Researcher: How does a small helical binder cover a surface that mixes oily side chains, exposed backbone and scattered charges? The site is on a ROK family protein from a Candidatus Acetothermia bacterium.

Target sequence: MDFVYFPGSPGVGGGVVSGGRVVWGASGRAGEIGHMVLSPDGPPCRCGKRGCLEAVASGTGIARAAEERLGEGLSAEEVVARARAGDLGARRIAEEACRAFGQGLSIVWELLEPELIVLGGGLTRSWDFLGPMVVEALRKMARGEPRVVLTKLGDDVGLYGAAALPDHFPREWASR

Starting binder: EKSIIQRYVERIKKIPPGNREEIVRVLEEAAREIRRSFRGSEEDYVEMVDLTILARNLARQGYIPREKAQEIAEEVNR

Modelled complex:
Amino acid sequence: MDFVYFPGSPGVGGGVVSGGRVVWGASGRAGEIGHMVLSPDGPPCRCGKRGCLEAVASGTGIARAAEERLGEGLSAEEVVARARAGDLGARRIAEEACRAFGQGLSIVWELLEPELIVLGGGLTRSWDFLGPMVVEALRKMARGEPRVVLTKLGDDVGLYGAAALPDHFPREWASR
Amino acid sequence: EKSIIQRYVERIKKIPPGNREEIVRVLEEAAREIRRSFRGSEEDYVEMVDLTILARNLARQGYIPREKAQEIAEEVNR
Repeated sequence: MDFVYFPGSPGVGGGVVSGGRVVWGASGRAGEIGHMVLSPDGPPCRCGKRGCLEAVASGTGIARAAEERLGEGLSAEEVVARARAGDLGARRIAEEACRAFGQGLSIVWELLEPELIVLGGGLTRSWDFLGPMVVEALRKMARGEPRVVLTKLGDDVGLYGAAALPDHFPREWASR
Repeated sequence: EKSIIQRYVERIKKIPPGNREEIVRVLEEAAREIRRSFRGSEEDYVEMVDLTILARNLARQGYIPREKAQEIAEEVNR
């Protein structure tokens, strides 16, 4: 089965499976679409580049946009709640994040031709409200009919933190 | 009501992270149950995908070998 998976929390991560096999990449980072540059002149990303998908569509990206454009220290969840309630500034921030995410998904769809796009975390926490905007943007930019479903793992995609790994375990296993 | 993958996630959370053999054994059991239960529904595909990504993420974090994650992925997709 060929599919892509984007857990999306707290940033935008990802993974690719092709022919029933995990695609690792040279350093184990294949499928991490959060650092694809969508707008070279866009907002700064924590990775040091500008205009990454994560810089716009992540929780931290949404919160940053609220501080800069609304003058308020809102969490991404608070921005979405205000957008639901009709706040136009918050709604525009949410719409821009969903459009960027749909654009990123459309690039992956065209590049890899997956049977399925599986999403989790991030924007999927308010999927009833945000989902139609993401899917609409994806379908406007993709050929065919992308299939999008939500993971059942939720926050369990990373069961253990790096701090739970004993100091004597070789770190090279974490990158393999 | 919990899905197959959610039940196995709960079991894995109770395993000490250094106990790689037990983590792998539970993942292998999950793969067999998901494959036995497969009827081709969208939900069945999500179960396969979620197990594959869980195994991949555990390997990337260093809790199981990459080779074991790959074997789990191949088994559940068989």

Modeller: It must bury the oily parts without leaving polar groups unpartnered. All structures and binding effects here are computed, not observed. Substitutions are always the binder's, and three-letter names mean target residues unless marked otherwise. The parent is the best design so far.

Researcher: The first round changes proline 17 to leucine, leucine 54 to proline and alanine 73 to valine. Loop position 17 touches Tyr160, 54 in helix 3 meets Leu159, and 73 in helix 4 grazes Gly20 and Val22. Is predicted binding better or worse?

Modeller: Neither; it should be similar, so the parent stays. Leucine keeps Tyr160, proline loses Leu159, and valine settles against Val17 and Val22. Gains and losses may cancel.

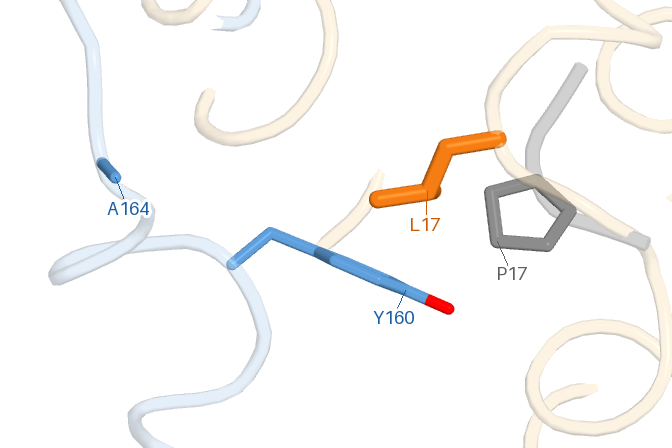
Proline 17 to leucine near Tyr160 and Ala164, with the old side chain gray, the new one orange and target residues blue. In every panel, a dashed line is a polar contact in that particular model; the text goes by what most predictions agree on, which may be fewer bonds.

Researcher: Next come glutamine 6 to glutamate, arginine 60 to lysine and tyrosine 63 to phenylalanine. The helix 1 glutamine hydrogen-bonds to the Lys152 backbone, the helix 3 arginine binds Gly28 and Glu32, and the loop tyrosine touches Tyr160. True or false: these favor predicted binding.

Modeller: False; it looks unaffected. Glutamate loses the hydrogen bond, but lysine keeps both polar links and phenylalanine adds Phe169. The conservative replacements probably preserve the same roles.

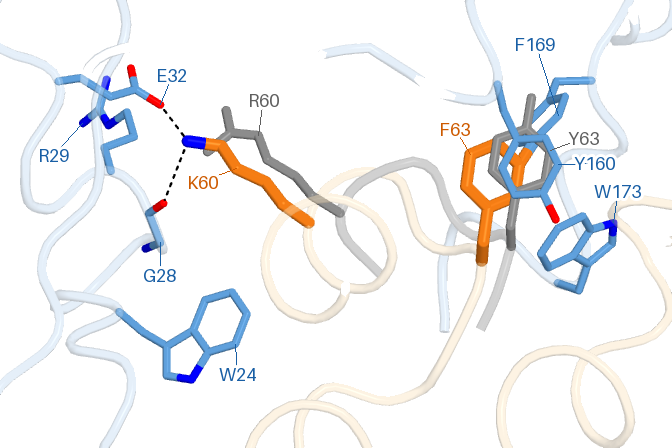
Tyrosine 63 to phenylalanine and arginine 60 to lysine, with Gly28, Glu32, Tyr160 and Phe169.

Researcher: In helix 1, lysine 13 pairs with Asp156 and touches Leu159. Does lysine 13 to asparagine improve the modelled fit?

Modeller: No, predicted binding is unchanged. Asparagine meets Tyr160 instead, so the salt bridge seems dispensable.

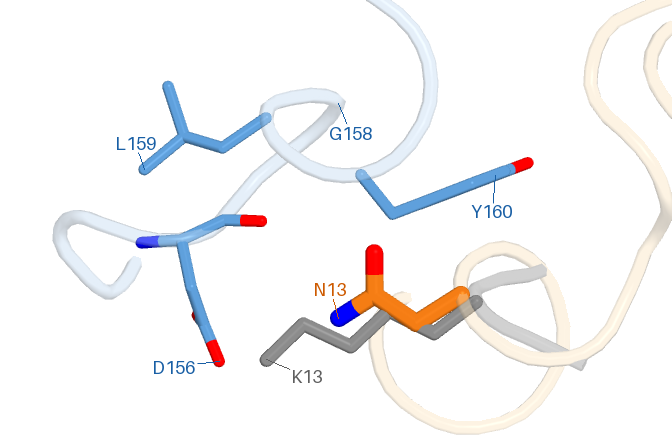
Lysine 13 to asparagine, with Asp156, Leu159 and Tyr160.

Researcher: Characterise the outcome of valine 49 to alanine, where helix 3 lies against Met1, Phe3 and Val118.

Modeller: Improved binding is predicted, making this the parent. Alanine keeps only Phe3, while binder Gln61 gains a hydrogen bond to the Gly158 backbone. Removing a branched side chain may let the helix sit more comfortably on the strands.

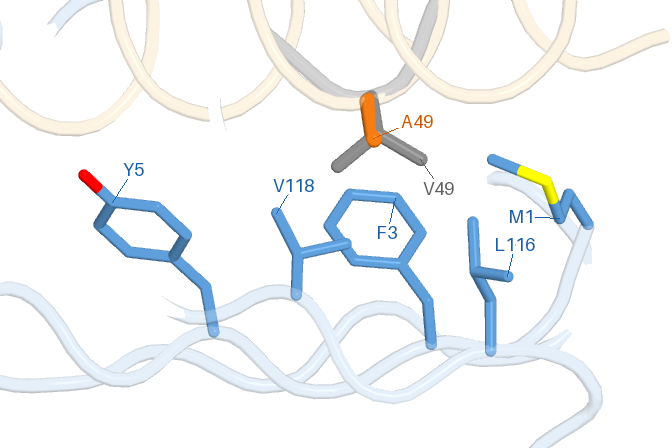
Valine 49 to alanine, with Met1, Phe3 and Val118.

Researcher: Is the binder improved by leucine 54 to tyrosine, tyrosine 63 to glutamine and arginine 66 to tyrosine? The originals touch Leu159, Tyr160 and, from helix 4, Trp24, respectively.

Modeller: It appears not; predicted binding holds level. Position 54 switches to Leu153 and Val157, 63 keeps Tyr160, and 66 adds Phe169. The new contacts may merely offset those lost at Leu159.

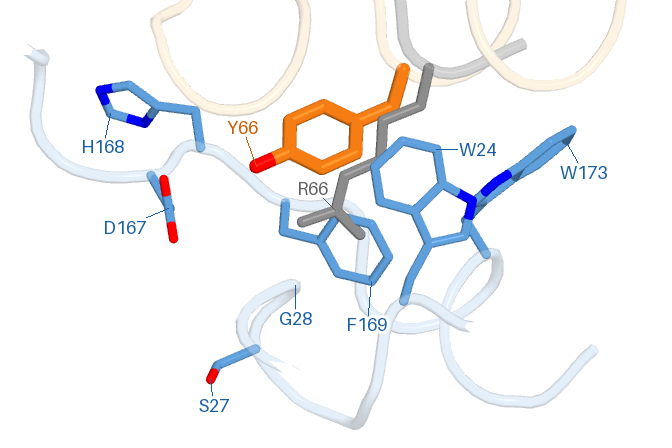
Arginine 66 to tyrosine, with Trp24 and Phe169.

Researcher: Would tyrosine 63 to phenylalanine alone, against Tyr160, make predicted binding better or worse?

Modeller: Neither. The ring still meets Tyr160, suggesting that the hydroxyl contributes little.

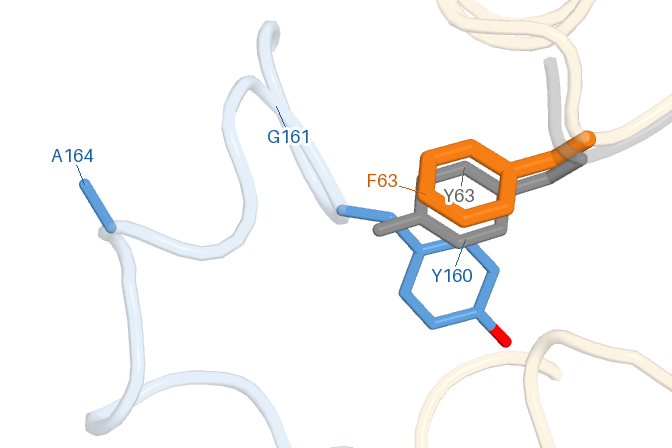
Tyrosine 63 to phenylalanine, with Tyr160, Gly161 and Ala164.

Researcher: Take isoleucine 5 to serine, glutamate 42 to phenylalanine, isoleucine 53 to valine and arginine 66 to aspartate. In helix 1, position 5 touches Leu153. In helix 3, 42 pairs with Arg147 and 53 meets Phe3 and Tyr5, while 66 lies against Trp24. True or false: these favor predicted binding.

Modeller: False; they should strongly disfavor it. Serine hardly reaches Leu153, and phenylalanine contacts Leu116, Arg147 and Val149 without a salt bridge. The other two keep their neighbors. Lost charge pairing and reduced burial are plausible causes, but cannot be separated.

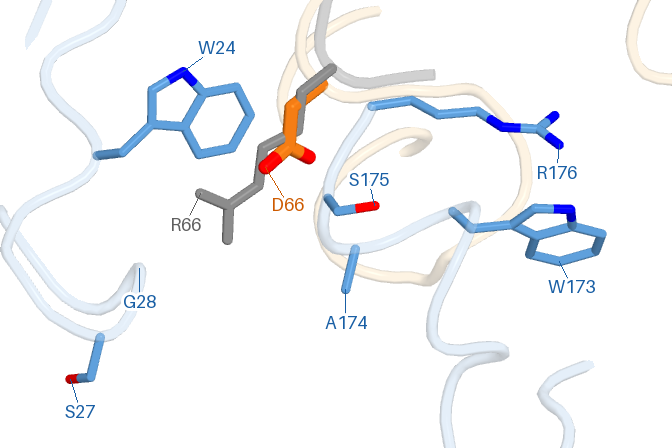
Arginine 66 to aspartate, with Trp24 and Trp173.

Researcher: Do tyrosine 45 to glutamate, threonine 52 to isoleucine and tyrosine 63 to phenylalanine improve the modelled fit? The first two, in helix 3, touch Met1 and Phe3, and the third touches Tyr160.

Modeller: Yes, predicted binding improves, and all three enter the parent. Glutamate keeps Met1 and pairs with Arg147, isoleucine offers Phe3 a fully nonpolar partner, and phenylalanine adds Ala164 and Leu165. Since the last was neutral alone, the other two or the combination probably account for the gain.

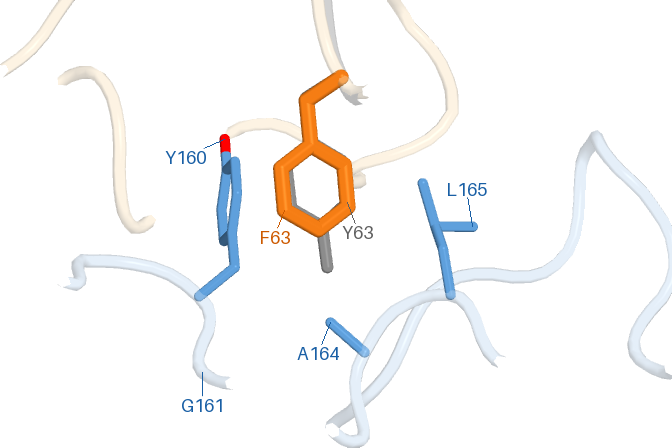
Tyrosine 63 to phenylalanine, with Tyr160, Ala164 and Leu165.

Researcher: Characterise valine 46 to tyrosine, where helix 3 rests on Val149.

Modeller: Severely impaired binding is predicted. Tyrosine reaches Leu116 too, but hydrogen bonds disappear between binder Asp50 and Tyr5, and between binder Arg56 and the Ala30 backbone. The bulky ring probably disturbs how the helix sits.

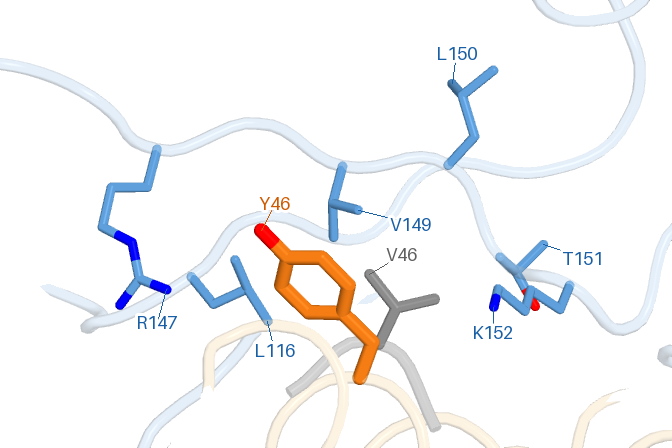
Valine 46 to tyrosine, with Leu116 and Val149.

Researcher: Is the binder improved by serine 3 to arginine, isoleucine 52 to tryptophan, arginine 60 to asparagine and phenylalanine 63 to arginine? The loop serine skims Lys152, 52 touches Phe3, 60 binds Gly28 and Glu32, and 63 covers Tyr160, Ala164 and Leu165.

Modeller: It appears not; predicted binding is far worse. Position 3 meets Lys152 and tryptophan adds Val17, but asparagine loses Glu32 and 63 only brushes Tyr160. The binder shifts and other contacts with Tyr160 vanish, which may explain the decline.

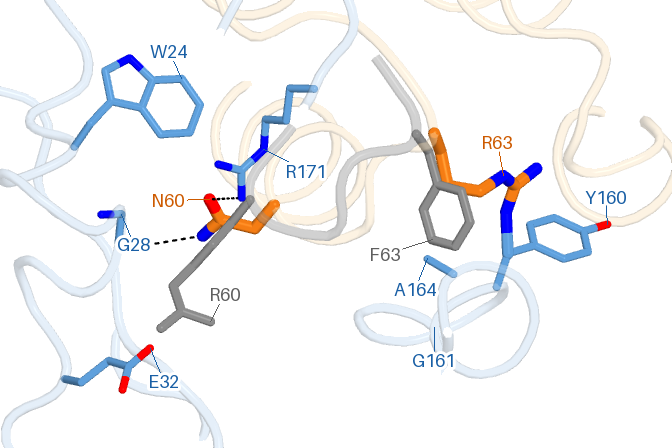
Arginine 60 to asparagine and phenylalanine 63 to arginine, with Gly28, Glu32 and Tyr160.

Researcher: Now isoleucine 53 to leucine, leucine 54 to phenylalanine and glutamine 70 to arginine. Position 53 touches Tyr5 and Gly15, 54 touches Leu159, and 70 in helix 4 hydrogen-bonds to the Val22 backbone. Better or worse?

Modeller: Much worse, by prediction. Leucine adds Phe3, phenylalanine moves to Leu153 and Val157, and arginine finds no stable partner. Tyrosine at 54 was tolerated earlier, so ring size alone is a poor explanation. The lost backbone bond may contribute.

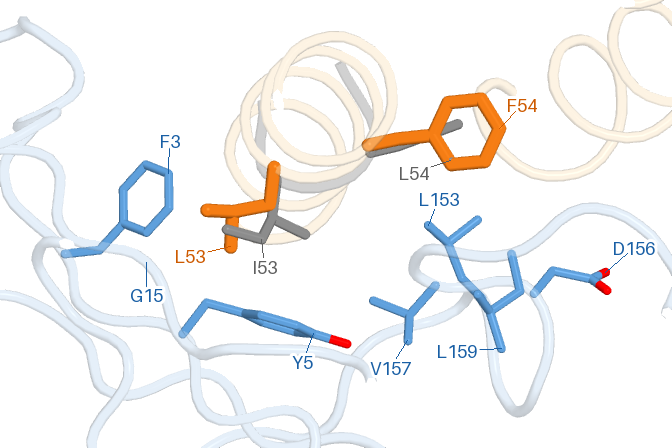
Isoleucine 53 to leucine and leucine 54 to phenylalanine, with Tyr5, Leu153, Val157 and Leu159.

Researcher: Arginine 60 binds the Gly28 backbone and Glu32, close to the like-charged Arg29. True or false: arginine 60 to lysine alone favors predicted binding.

Modeller: False; it should be unaffected. Lysine keeps both links and touches Trp24, so either cation seems to serve.

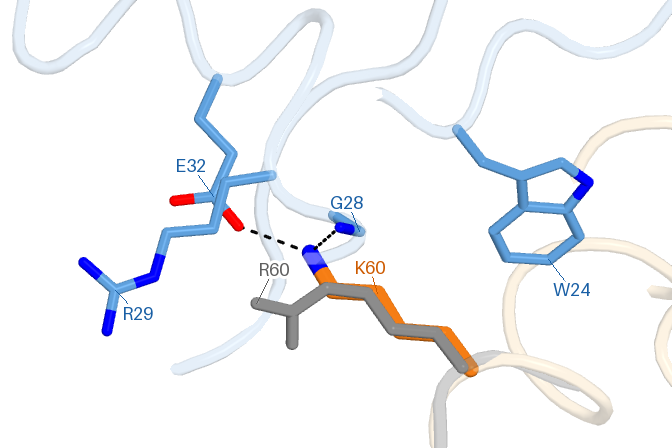
Arginine 60 to lysine, with Trp24, Gly28, Arg29 and Glu32.

Researcher: Consider glutamine 6 to tryptophan, valine 9 to asparagine, glutamate 42 to tyrosine and aspartate 50 to asparagine. Position 6 binds the Lys152 backbone, 9 in helix 1 touches Asp156, and 42 pairs with Arg147. From helix 3, 50 hydrogen-bonds to Tyr5, Thr151 and the Lys152 backbone. Does the modelled fit improve?

Modeller: No, predicted binding worsens sharply. Positions 6 and 9 make only glancing contact, 42 loses its salt bridge, and 50 hydrogen-bonds only to Thr151. An amide cannot accept hydrogen bonds as a carboxylate does, which may matter, though no substitution is isolated.

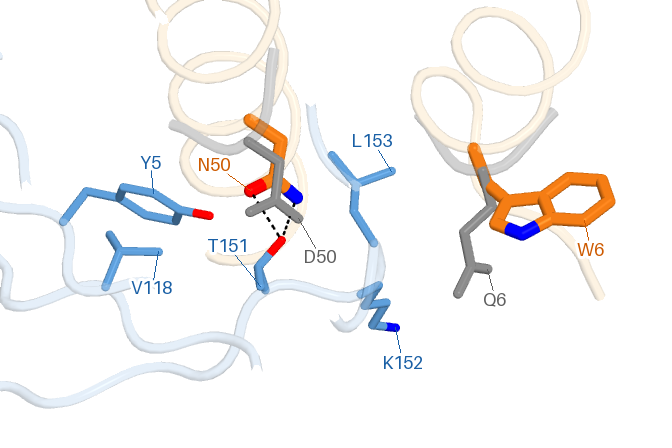
Aspartate 50 to asparagine and glutamine 6 to tryptophan, with Tyr5, Thr151 and Lys152.

Researcher: Characterise arginine 20 to proline, at a helix 2 position with no lasting target contact.

Modeller: Unchanged binding is predicted. Proline meets Pro166, Phe169 and Trp173, but these contacts apparently add little.

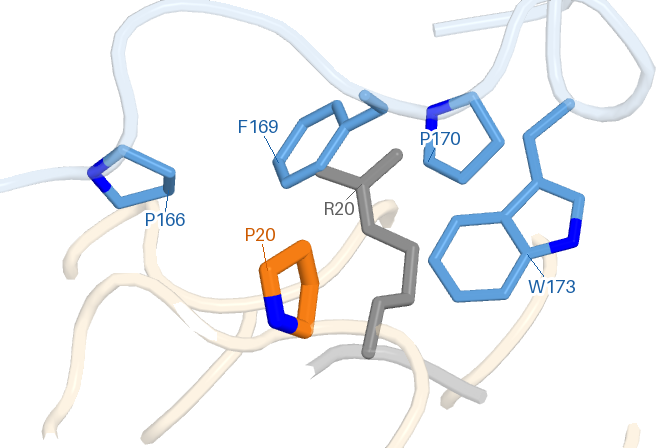
Arginine 20 to proline, with Pro166, Phe169 and Trp173.

Researcher: Is the binder improved by glycine 18 to serine, in a loop clear of the target?

Modeller: It appears not; the prediction stays level, probably because serine finds no partner either.

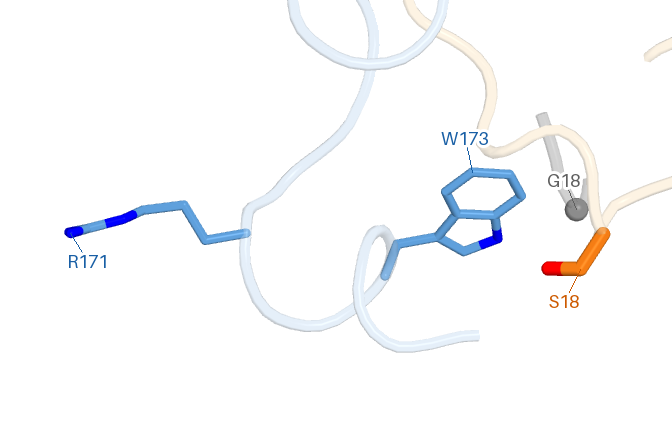
Glycine 18 to serine, with Arg171 and Trp173.

Researcher: Next are glutamate 42 to valine, alanine 59 to aspartate, phenylalanine 63 to leucine and asparagine 77 to aspartate. Position 42 pairs with Arg147, 59 in helix 3 touches Trp24, 63 covers Tyr160, Ala164 and Leu165, and 77 in helix 4 binds the Met1 backbone. Better or worse?

Modeller: Worse, the predictions suggest. Position 77 keeps its bond, but valine forfeits the salt bridge, leucine loses Leu165, and 59 puts a charge against Trp24. Every round replacing binder Glu42 so far has declined, hinting that its charge matters, though other substitutions always came along.

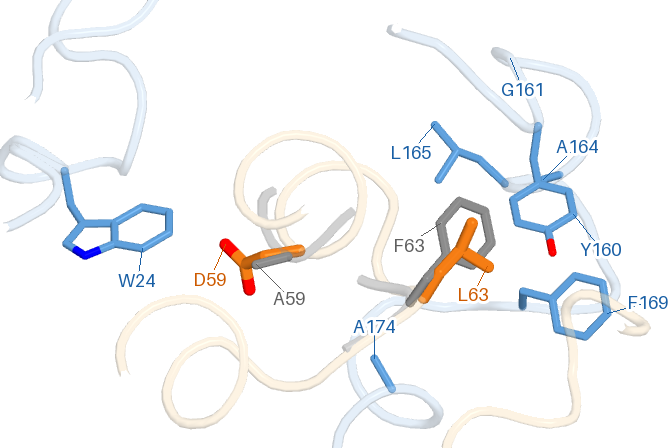
Phenylalanine 63 to leucine and alanine 59 to aspartate, with Trp24, Tyr160 and Leu165.

Researcher: Along helix 3, take glutamate 43 to aspartate, isoleucine 53 to phenylalanine, arginine 56 to methionine and arginine 60 to lysine. Position 43 has no stable partner, 53 touches Tyr5 and Gly15, 56 hydrogen-bonds to the Gly14, Gly28 and Ala30 backbones, and 60 binds Gly28 and Glu32. True or false: these favor predicted binding.

Modeller: True, and all four join the parent. Aspartate pairs with Lys152, as does binder Glu47. Phenylalanine spreads across Tyr5, Pro7, Val12, Gly14, Gly15 and Val157. Methionine lies against Gly15 and Val22, while lysine takes over the Gly14 bond. Glycines plausibly leave room for a ring, and fuller burial may outweigh the lost polar links, but the credit belongs to the group.

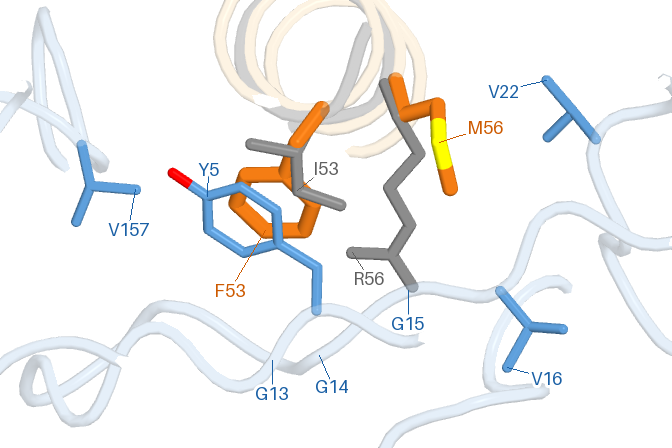
Isoleucine 53 to phenylalanine and arginine 56 to methionine, with Tyr5, Gly14, Gly15, Val22 and Val157.

Researcher: Do glutamine 6 to aspartate, glutamate 47 to aspartate and isoleucine 64 to threonine improve the modelled fit? Position 6 binds the Lys152 backbone, 47 in helix 3 pairs with Lys152, and 64 in the loop grazes Trp173.

Modeller: No, predicted binding is unchanged, and the parent stays. The salt bridge survives, while 6 loses its hydrogen bond and 64 its faint contact. Both losses seem affordable.

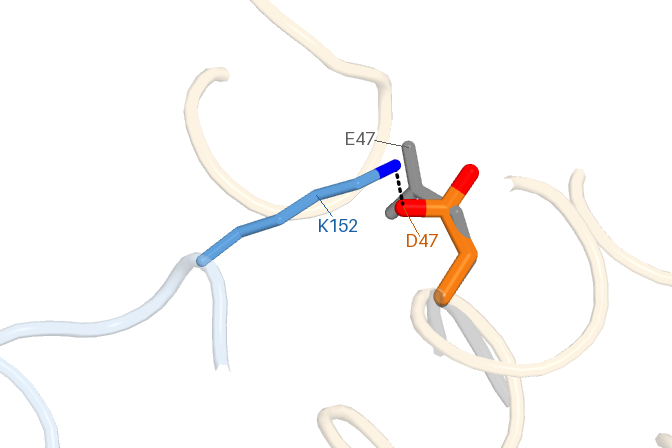
Glutamate 47 to aspartate, with Lys152.

Researcher: Which design is best overall?

Modeller: The current parent, predicted to bind far better than the start. It carries binder Asp43, Glu45, Ala49, Ile52, Phe53, Met56, Lys60 and Phe63.

Final binder: EKSIIQRYVERIKKIPPGNREEIVRVLEEAAREIRRSFRGSEDDEVEMADLIFLAMNLAKQGFIPREKAQEIAEEVNR

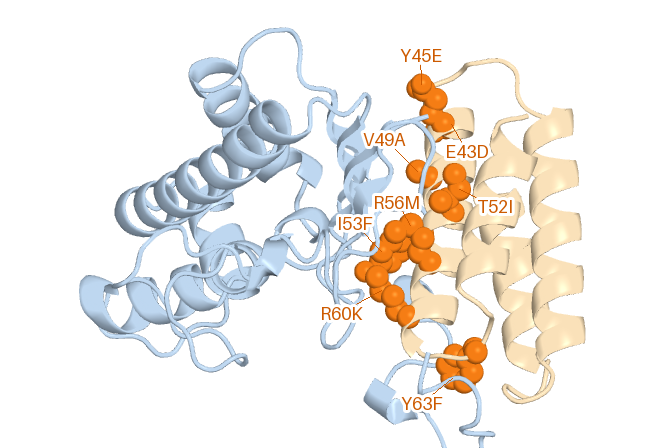
The final complex, with the target pale blue, the binder pale orange and side chains that differ from the start as orange spheres.

Researcher: What does this target want from a binder?

Modeller: The predictions favor an interface carried by helix 3, with compact side chains at 46 and 49, the clearest lesson from single substitutions. Less certainly, they favor isoleucine at 52 against Phe3, phenylalanine at 53 over the glycine-rich strand, methionine at 56 and a cation at 60. Acids suit 42 and 45 near Arg147, and 43 and 47 near Lys152, with aspartate at 50 accepting hydrogen bonds. Binder positions 12, 17, 23 and 63 supply nonpolar cover around Tyr160.

The predictions argue against a bulky ring at 46 and, more tentatively, against removing the acids at 42 and 50, uncovering Tyr160 or giving up the backbone bond from 70. Extra contacts alone do not ensure better predicted binding.